Target, a bacterial universal stress protein: MYNTILVPLDGSKRAEVILSHAIELAKKFAAKVILLEAVEQKLVYTGDLEVSAVIKKDEELASQLNTAESYLKSIKEKLEQQGVQTITRVMQGPPVEAIITIAKDENADLIALASHGRTGLARVFYGSVAAGVLQQADRPLLIIRAGNL

Starting design, a 65-residue minibinder: DFAFAVEFTYRNKKTGEIFFIEVFLGAPYDPEEEKEFVEDYLKNLMSDEFDNELLGEVKIREVEQ

Predicted complex (target, then binder):
């Protein structure tokens, strides 16, 4: 029985490709959806002062967290308009760690990811997030790739 | 560690978009529940409601550990 589906997003159109699938799954199983975005703090170095770099880094992180929250809220509203109970989570840190942590904390029954594959039949790579989750997850994992044959 | 993956490809007939799906299973969950999940997921996805068509066969692959 699948009651909780974790759907990590990164704001890209490719990651959003699975939202229609998540809606179908949630309706079929009467499950809630957890939307998650992990925000990694990137080091920004200006070359002038260490204090200046730290202050600029903190302001940029706060802006990124606010943007992620607004993004997930807009998607939550769309899903709830379709009758899907939705919860949003924004976490600071590496995406794979955030996904595994939230899946455990929220008791997710399924992790659903969009993956970036290279075009062409000879070779497909998972993105770094999907590959990392594949190696660490302890629950069912759905991976969706969009593309041509 | 996952034990197997169910793999399939489908096309949405309205948009022409093609999707490759992998469902990784067998990590601590009950196999009977996971089988039911996959069967229900495939049935729903291929229903007339969604204009999807299966490309090729559904494959089951063992995941090497």
């Amino acid at each position: 029985m699948y009651n909780t589906i974790l759907v990590p997003l990164d704001g890209s159109k490719r990651a959003e490709v699975i939202l229609s699938h998540a809606i179908e799954l949630a309706k079929k199983f009467a499950a809630k959806v957890i939307l998650l975005e992990a925000v990694e703090q990137k080091l920004v170095y200006t070359g002038d002062l260490e204090v200046s770099a730290v202050i600029k880094k903190d302001e940029e992180l706060a802006s990124q967290l606010n943007t992620a929250e607004s993004y997930l809220k807009s998607i939550k509203e769309k899903l709830e308009q379709q009758g899907v109970q939705t919860i949003t989570r924004v976490m600071q840190g590496p995406p794979v760690e955030a996904i595994i942590t939230i899946a455990k904390d929220e008791n997710a029954d399924l992790i659903a990811l969009a993956s970036h594959g290279r075009t062409g039949l000879a070779r497909v790579f998972y993105g770094s997030v999907a590959a990392g989750v594949l190696q660490q997850a302890d629950r069912p994992l759905l991976i969706i790739r969009a593309g041509n044959l | 560690d996952f034990a197997f993956a169910v793999e399939f490809t489908y096309r949405n007939k309205k948009t022409g978009e093609i999707f490759f799906i992998e469902v990784f299973l067998g990590a601590p969950y009950d196999p009977e529940e996971e089988k039911e999940f996959v069967e229900d997921y495939l049935k729903n996805l291929m229903s007339d409601e969604f204009d999807n068509e299966l490309l090729g066969e559904v494959k089951i692959r063992e995941v090497e550990q």

The site combines a target strand, Leu141 to Ala146, with a helical face bearing His21, Glu24, Leu25 and Lys28. The binder's second strand pairs with that strand through backbone hydrogen bonds, while its helix meets the helical face.

All structures and effects on binding here are computed, not measured. Each round makes replacements in the parent, the best binder so far.

## Round 1

Problem: What does p.Phe24His/p.Phe50Tyr/p.Leu55Thr do? Phe24, on the pairing strand, packs against target Leu134, Leu141 and Ile143. Binder loop residue Phe50 meets target Glu24, while binder Leu55 has no lasting contact.

Solution: Computed binding falls steeply, and no reliable pose emerges. Polar histidine may suit the hydrophobic patch poorly, though its effect is not isolated.

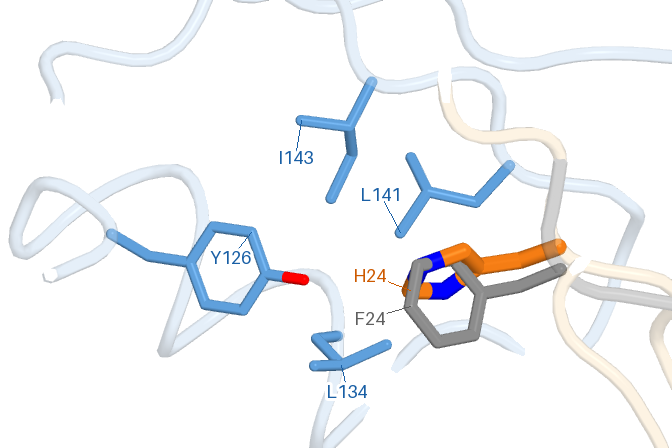
Binder p.Phe24His is overlaid on the parent's pose, with the old side chain gray, the new one orange, and target Tyr126, Leu134, Leu141 and Ile143 blue. In every panel, a dashed line is a polar contact in that particular model; the text follows the consensus of the predictions, so the two can differ.

## Round 2

Problem: How does p.Ile18Thr/p.Ile21Phe/p.Ala27His fare? On the binder's strand, Ile18 pairs with target Gly147 and Ile21 touches target Ile144. Its loop residue Ala27 grazes target Asp138 and Arg139.

Solution: The variant is expected to be a much weaker binder and cannot be placed with confidence. Crowding by a ring at position 21 is one possible cause.

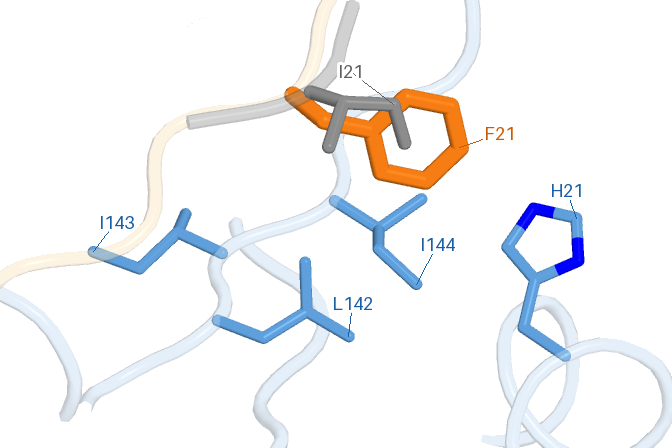
Binder p.Ile21Phe is overlaid on the parent's pose beside target His21, Leu142 and Ile144.

## Round 3

Problem: What follows from p.Phe2Trp/p.Val23Phe? Binder loop residue Phe2 lies against a patch including target Leu134 and Leu141, and binder strand residue Val23 only brushes target Leu141 and Leu142.

Solution: Predicted binding is about the same, so the parent stays. Binder Phe23 reaches target Leu142, but Trp2 has no stable partner. A gain may offset a loss.

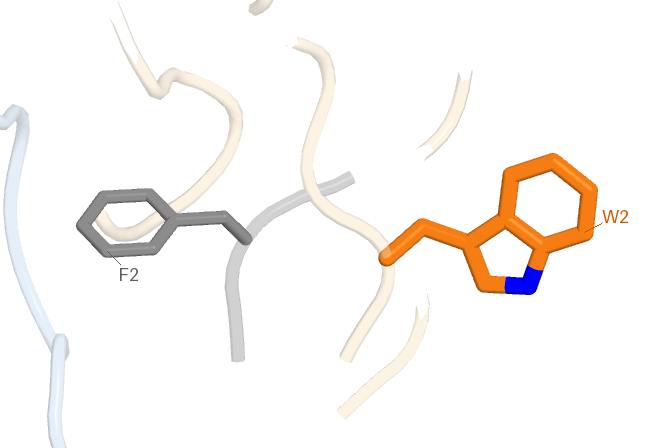
Binder p.Phe2Trp is shown with the parent overlaid on the new pose.

## Round 4

Problem: What about p.Glu22Asn/p.Glu34Asp/p.Phe50Pro? Binder strand residue Glu22 hydrogen-bonds to target Tyr126, helix residue Glu34 skims target Tyr2 and Pro140, and Phe50 meets target Glu24.

Solution: The set is predicted to destabilize the complex, leaving the pose uncertain. Asparagine may be too short for the hydrogen bond, or proline may distort the loop.

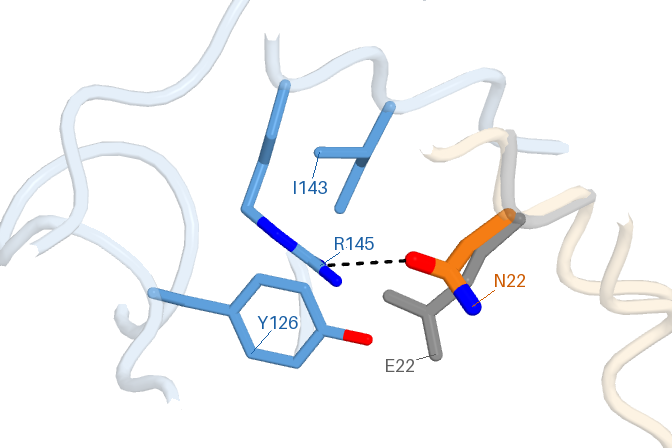
Binder p.Glu22Asn appears with target Tyr126, Ile143 and Arg145.

## Round 5

Problem: How does p.Phe24Ala/p.Glu34Tyr compare? Binder Phe24 covers the patch around target Leu134, while Glu34 hardly reaches target Tyr2.

Solution: By the model, this variant is far less likely to bind, and it has no dependable pose. Alanine probably leaves the patch uncovered, although the tyrosine could contribute.

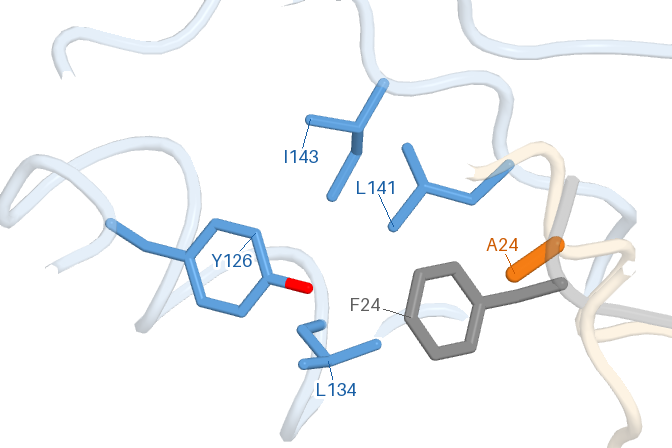
Binder p.Phe24Ala is overlaid on the parent's pose near target Leu134, Leu141 and Ile143.

## Round 6

Problem: What does p.Phe50Tyr do alone? The old ring rests against target Glu24.

Solution: Computed binding is essentially unchanged, and the parent is kept. Tyrosine makes the same contact, suggesting that the loss in round 1 came from the other replacements.

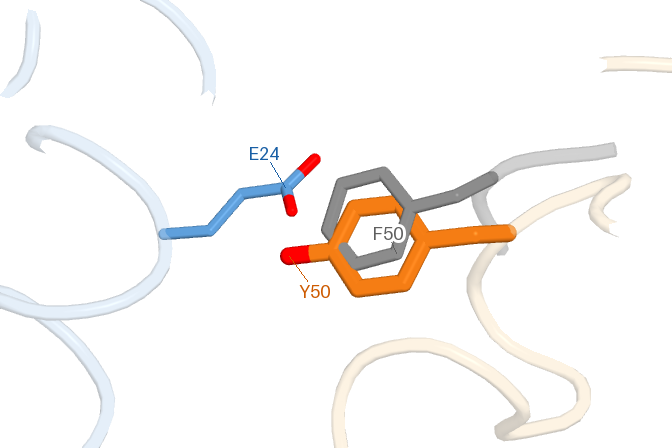
Binder p.Phe50Tyr appears beside target Glu24.

## Round 7

Problem: What happens with p.Phe20Met/p.Phe24Ser/p.Asp40Asn? On the binder's strand, Phe20 lies along target Arg145 and Phe24 covers the hydrophobic patch. Its helix residue Asp40 touches target Lys28.

Solution: Predicted binding is much weaker, with no trustworthy pose. Every variant lacking binder Phe24 fares badly, which points to a need for that ring without proving it.

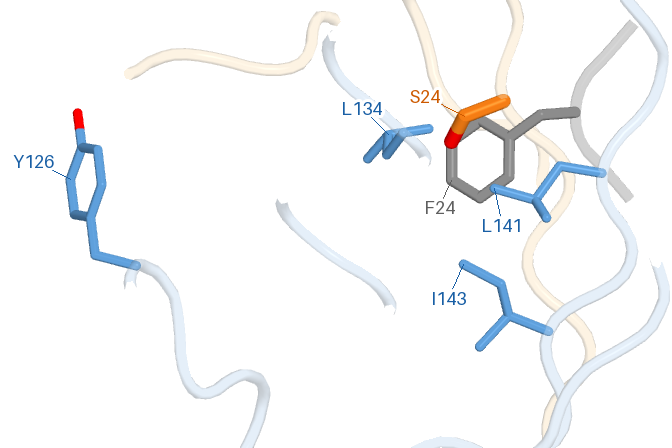
Binder p.Phe24Ser appears with target Leu134, Leu141 and Ile143.

## Round 8

Problem: What is the effect of p.Phe19Ile/p.Tyr29Phe/p.Leu45Val? Binder strand residue Phe19 contacts target Val17 and Ala146, loop residue Tyr29 meets target Pro140, and helix residue Leu45 grazes target His21 and Glu24.

Solution: Computed binding goes down. Binder Ile19 retains only target Ala146, and the other two residues make no lasting contact, so thinner packing is the likely cause.

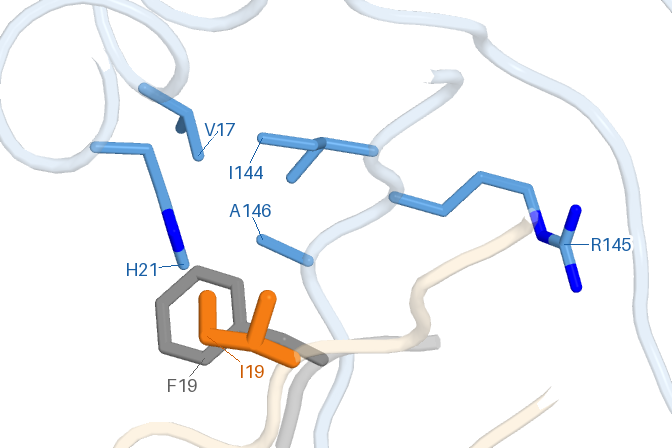
Binder p.Phe19Ile appears with target Val17, Ile144 and Ala146.

## Round 9

Problem: How does p.Ile21Leu/p.Leu45Tyr fare? Binder Ile21 rests on target Ile144, and Leu45 lightly touches target His21 and Glu24.

Solution: The pair is predicted to destabilize the complex greatly. No pose is secure enough to show whether the altered branching or the bulkier ring is responsible.

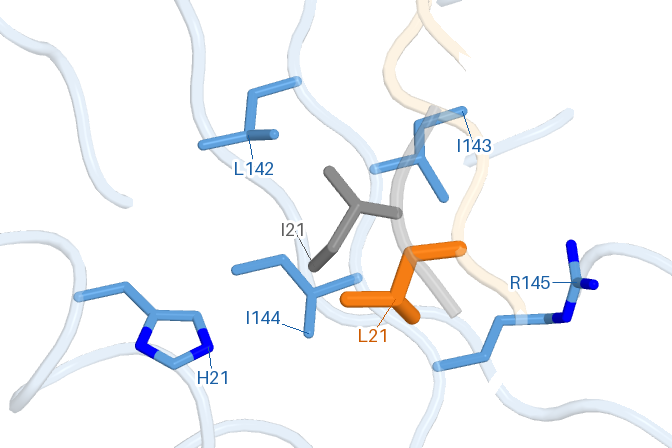
Binder p.Ile21Leu is overlaid on the parent's pose near target His21, Leu142 and Ile144.

## Round 10

Problem: What does p.Val23Leu do? This valine on the pairing strand scarcely reaches target Leu141 and Leu142.

Solution: Predicted binding is stronger, and the variant becomes the parent. Binder Leu23 packs against target Leu142, its extra length probably closing a hydrophobic gap. Elsewhere, binder Phe20 gains contact with target Gly147, and binder Asn52 hydrogen-bonds to target Glu24.

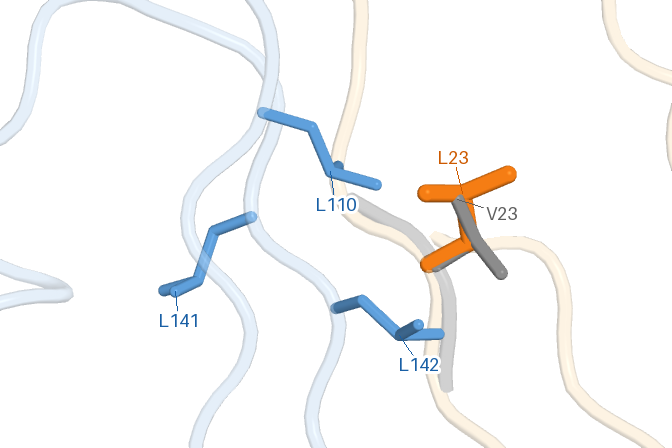
Binder p.Val23Leu appears with target Leu110, Leu141 and Leu142.

## Round 11

Problem: What follows from p.Glu7His/p.Phe19Trp? Glu7, on the binder's first strand, has no regular target partner, while Phe19 touches target Val17 and Ala146.

Solution: The variant is expected to be a weaker binder. Its Trp19 adds contact with target Ile144, His7 stays unengaged, and Asn52 loses its bond to target Glu24. These mixed changes do not clearly explain the decline.

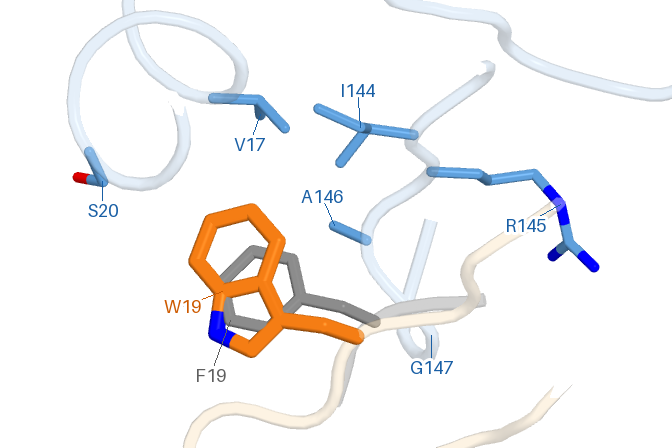
Binder p.Phe19Trp appears with target Val17, Ile144 and Ala146.

## Round 12

Problem: What about p.Glu22Met/p.Phe37Leu/p.Asn44Glu? Binder Glu22 hydrogen-bonds to target Tyr126. On the binder's helix, Phe37 touches target Tyr2 and Asn44 touches target Lys28.

Solution: Computed binding drops sharply, and the pose shifts. Binder Met22 keeps the backbone pairing but loses the side-chain hydrogen bond, Leu37 meets target Met1, and Glu44 forms a salt bridge with target Lys28. The lost bond or the shift may outweigh the new charge pair.

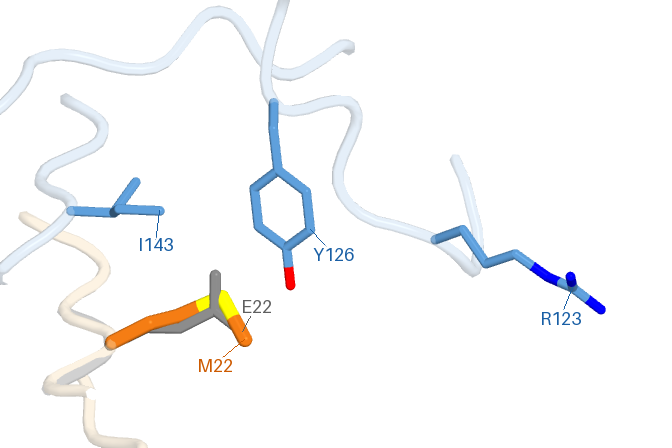
Binder p.Glu22Met appears with target Arg123, Tyr126 and Ile143.

## Round 13

Problem: How does p.Phe2Leu/p.Phe37Val compare? Binder Phe2 contacts target Leu134, Ala137, Arg139 and Leu141, and binder Phe37 meets target Tyr2.

Solution: Predicted binding holds roughly level, so the parent remains. Binder Leu2 disengages and Val37 only skims target Tyr2. New contacts may compensate: binder Ile21 now reaches target His21, and binder Tyr41 reaches target Tyr2.

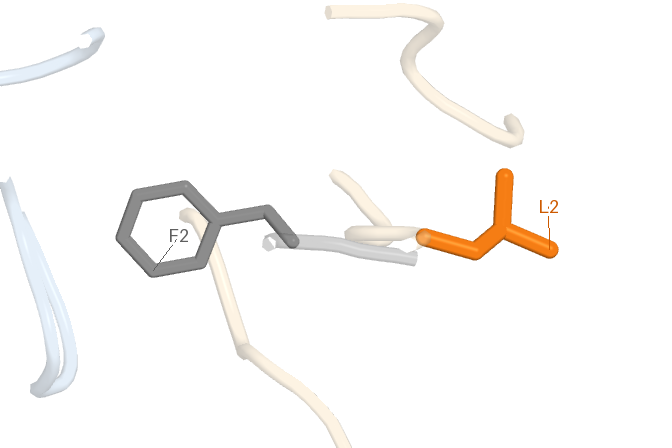
Binder p.Phe2Leu is shown with the parent overlaid on the new pose.

## Round 14

Problem: What happens with p.Phe2Leu/p.Leu23Val/p.Leu45Asn? Binder Phe2 lies by target Leu134, Leu23 against target Leu142, and Leu45 against target His21.

Solution: The model finds binding far less likely and offers no convincing pose. Since p.Phe2Leu is tolerated in round 13, reduced hydrophobic packing at position 23 or 45 is the likelier cause.

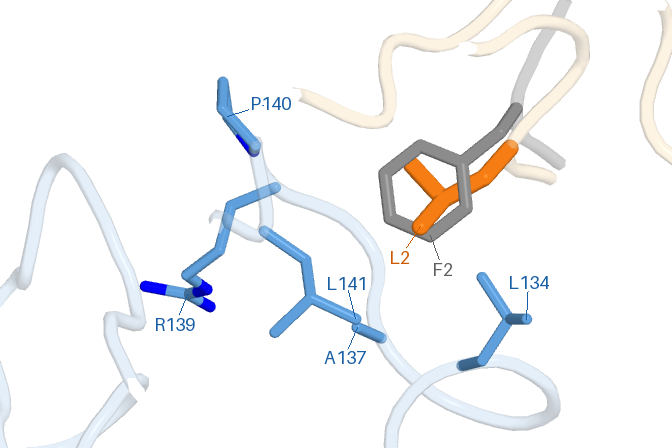
Binder p.Phe2Leu appears with target Leu134, Ala137, Arg139 and Leu141.

## Round 15

Problem: What is the effect of p.Phe20Ile/p.Gly26Pro/p.Phe50Tyr? Binder Phe20 contacts target Arg145 and Gly147. In the binder's loops, Gly26 has no steady partner and Phe50 touches target Glu24 and Lys28.

Solution: The set is predicted to stabilize the complex greatly and is carried forward. In a shifted pose, binder Ile20 keeps the old contacts, Pro26 meets target Arg139 and Pro140, and Tyr50 touches target Ser20 and hydrogen-bonds to target Glu24. Binder Phe8 and Ile21 reach target His21, while some packing elsewhere is lost. Proline may stiffen the loop while adding contact surface. The tyrosine alone is neutral in round 6, and no single replacement can be credited.

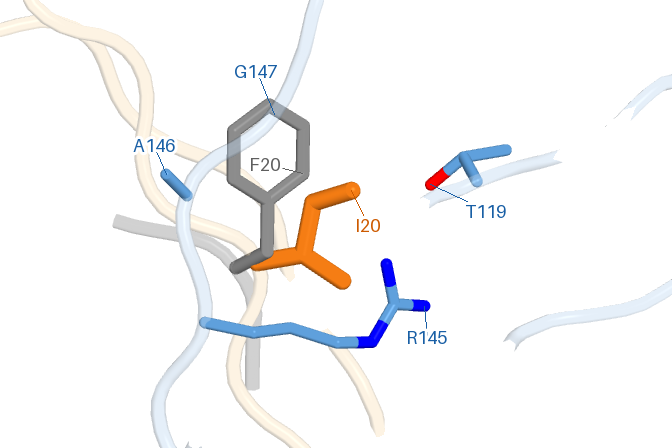
Binder p.Phe20Ile appears with target Thr119, Arg145 and Gly147.

## Round 16

Problem: What does p.Leu23Val do in this parent? The leucine sits against target Leu142.

Solution: Predicted binding is far weaker. Valine still touches target Leu142, but binder Phe8, Asn44 and Leu45 lose packing against target His21, Glu24 and Ser20, respectively. Leucine's reach may help seat the whole binder.

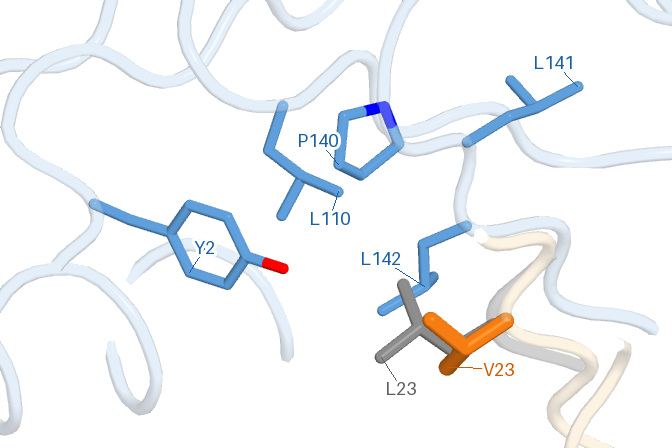
Binder p.Leu23Val appears with target Tyr2, Leu110 and Leu142.

## Round 17

Problem: How does p.Ile21Gly/p.Phe37Ile fare? Binder Ile21 contacts target His21, Leu142 and Ile144, while binder Phe37 meets target Phe29.

Solution: Computed binding goes up, making this the parent. Binder Gly21 makes only glancing contact, but Ile37 touches target Lys28 and Phe29. Binder Phe8 now reaches target Leu142 and Ile144, and binder Tyr41 reaches target His21. Glycine may make room for the Phe8 ring, though neither replacement is tested alone.

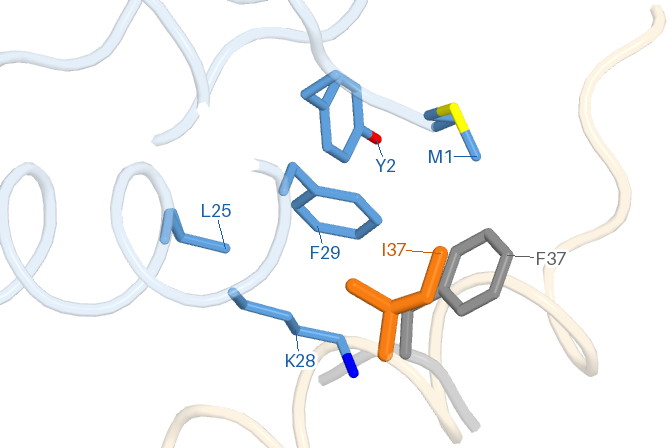
Binder p.Phe37Ile appears with target Tyr2, Leu25, Lys28 and Phe29.

## Round 18

Problem: What follows from p.Glu34Arg? This glutamate on the binder's helix hydrogen-bonds to target Tyr2.

Solution: The variant is expected to be a much weaker binder. Arginine finds no lasting contact, probably because its positive side chain cannot replace glutamate as a hydrogen-bond acceptor.

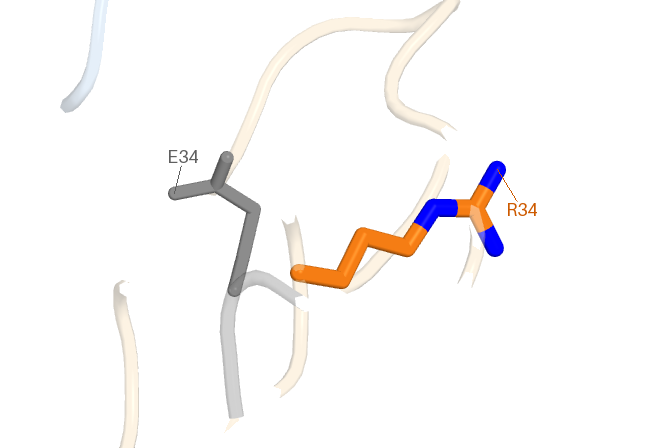
Binder p.Glu34Arg is shown with the parent overlaid on the new pose.

## The resulting design

The best design overall comes from round 17: DFAFAVEFTYRNKKTGEIFIGELFLPAPYDPEEEKEIVEDYLKNLMSDEYDNELLGEVKIREVEQ

It carries p.Phe20Ile/p.Ile21Gly/p.Val23Leu/p.Gly26Pro/p.Phe37Ile/p.Phe50Tyr. Its predicted binding is far stronger than the starting design's, and its interface is modelled with confidence.

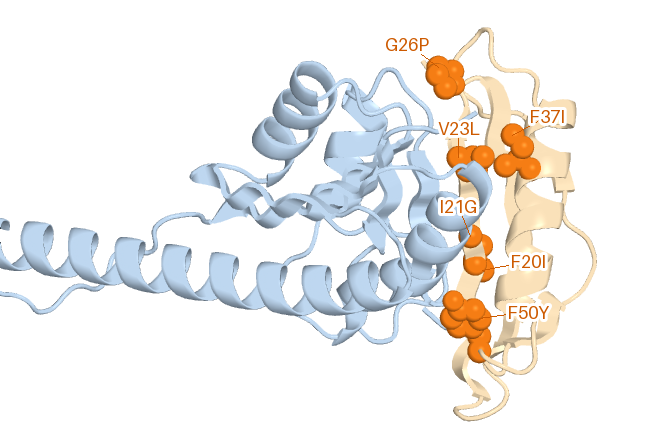
The final complex shows the target in pale blue and the binder in pale orange, with side chains that differ from the start as orange spheres.

The predictions favor a binder strand paired with target Leu141, Ile143, Arg145 and Gly147. On it, they favor leucine at 23 against target Leu142 and, less directly, phenylalanine at 24 against target Leu134 and Ile143. Around this hydrophobic core, they prefer glutamates at binder positions 22 and 34, hydrogen-bonded to target Tyr126 and Tyr2. Binder Ile20, Pro26 and Tyr50 are favored as a group, as are Gly21 and Ile37, while position 2 appears more forgiving.

The clearest choices to avoid, by the model, are valine at binder position 23 and arginine at 34. Combined replacements also argue against small or polar residues at 24, phenylalanine or leucine at 21, and giving up binder Phe19, Glu22 or Leu45.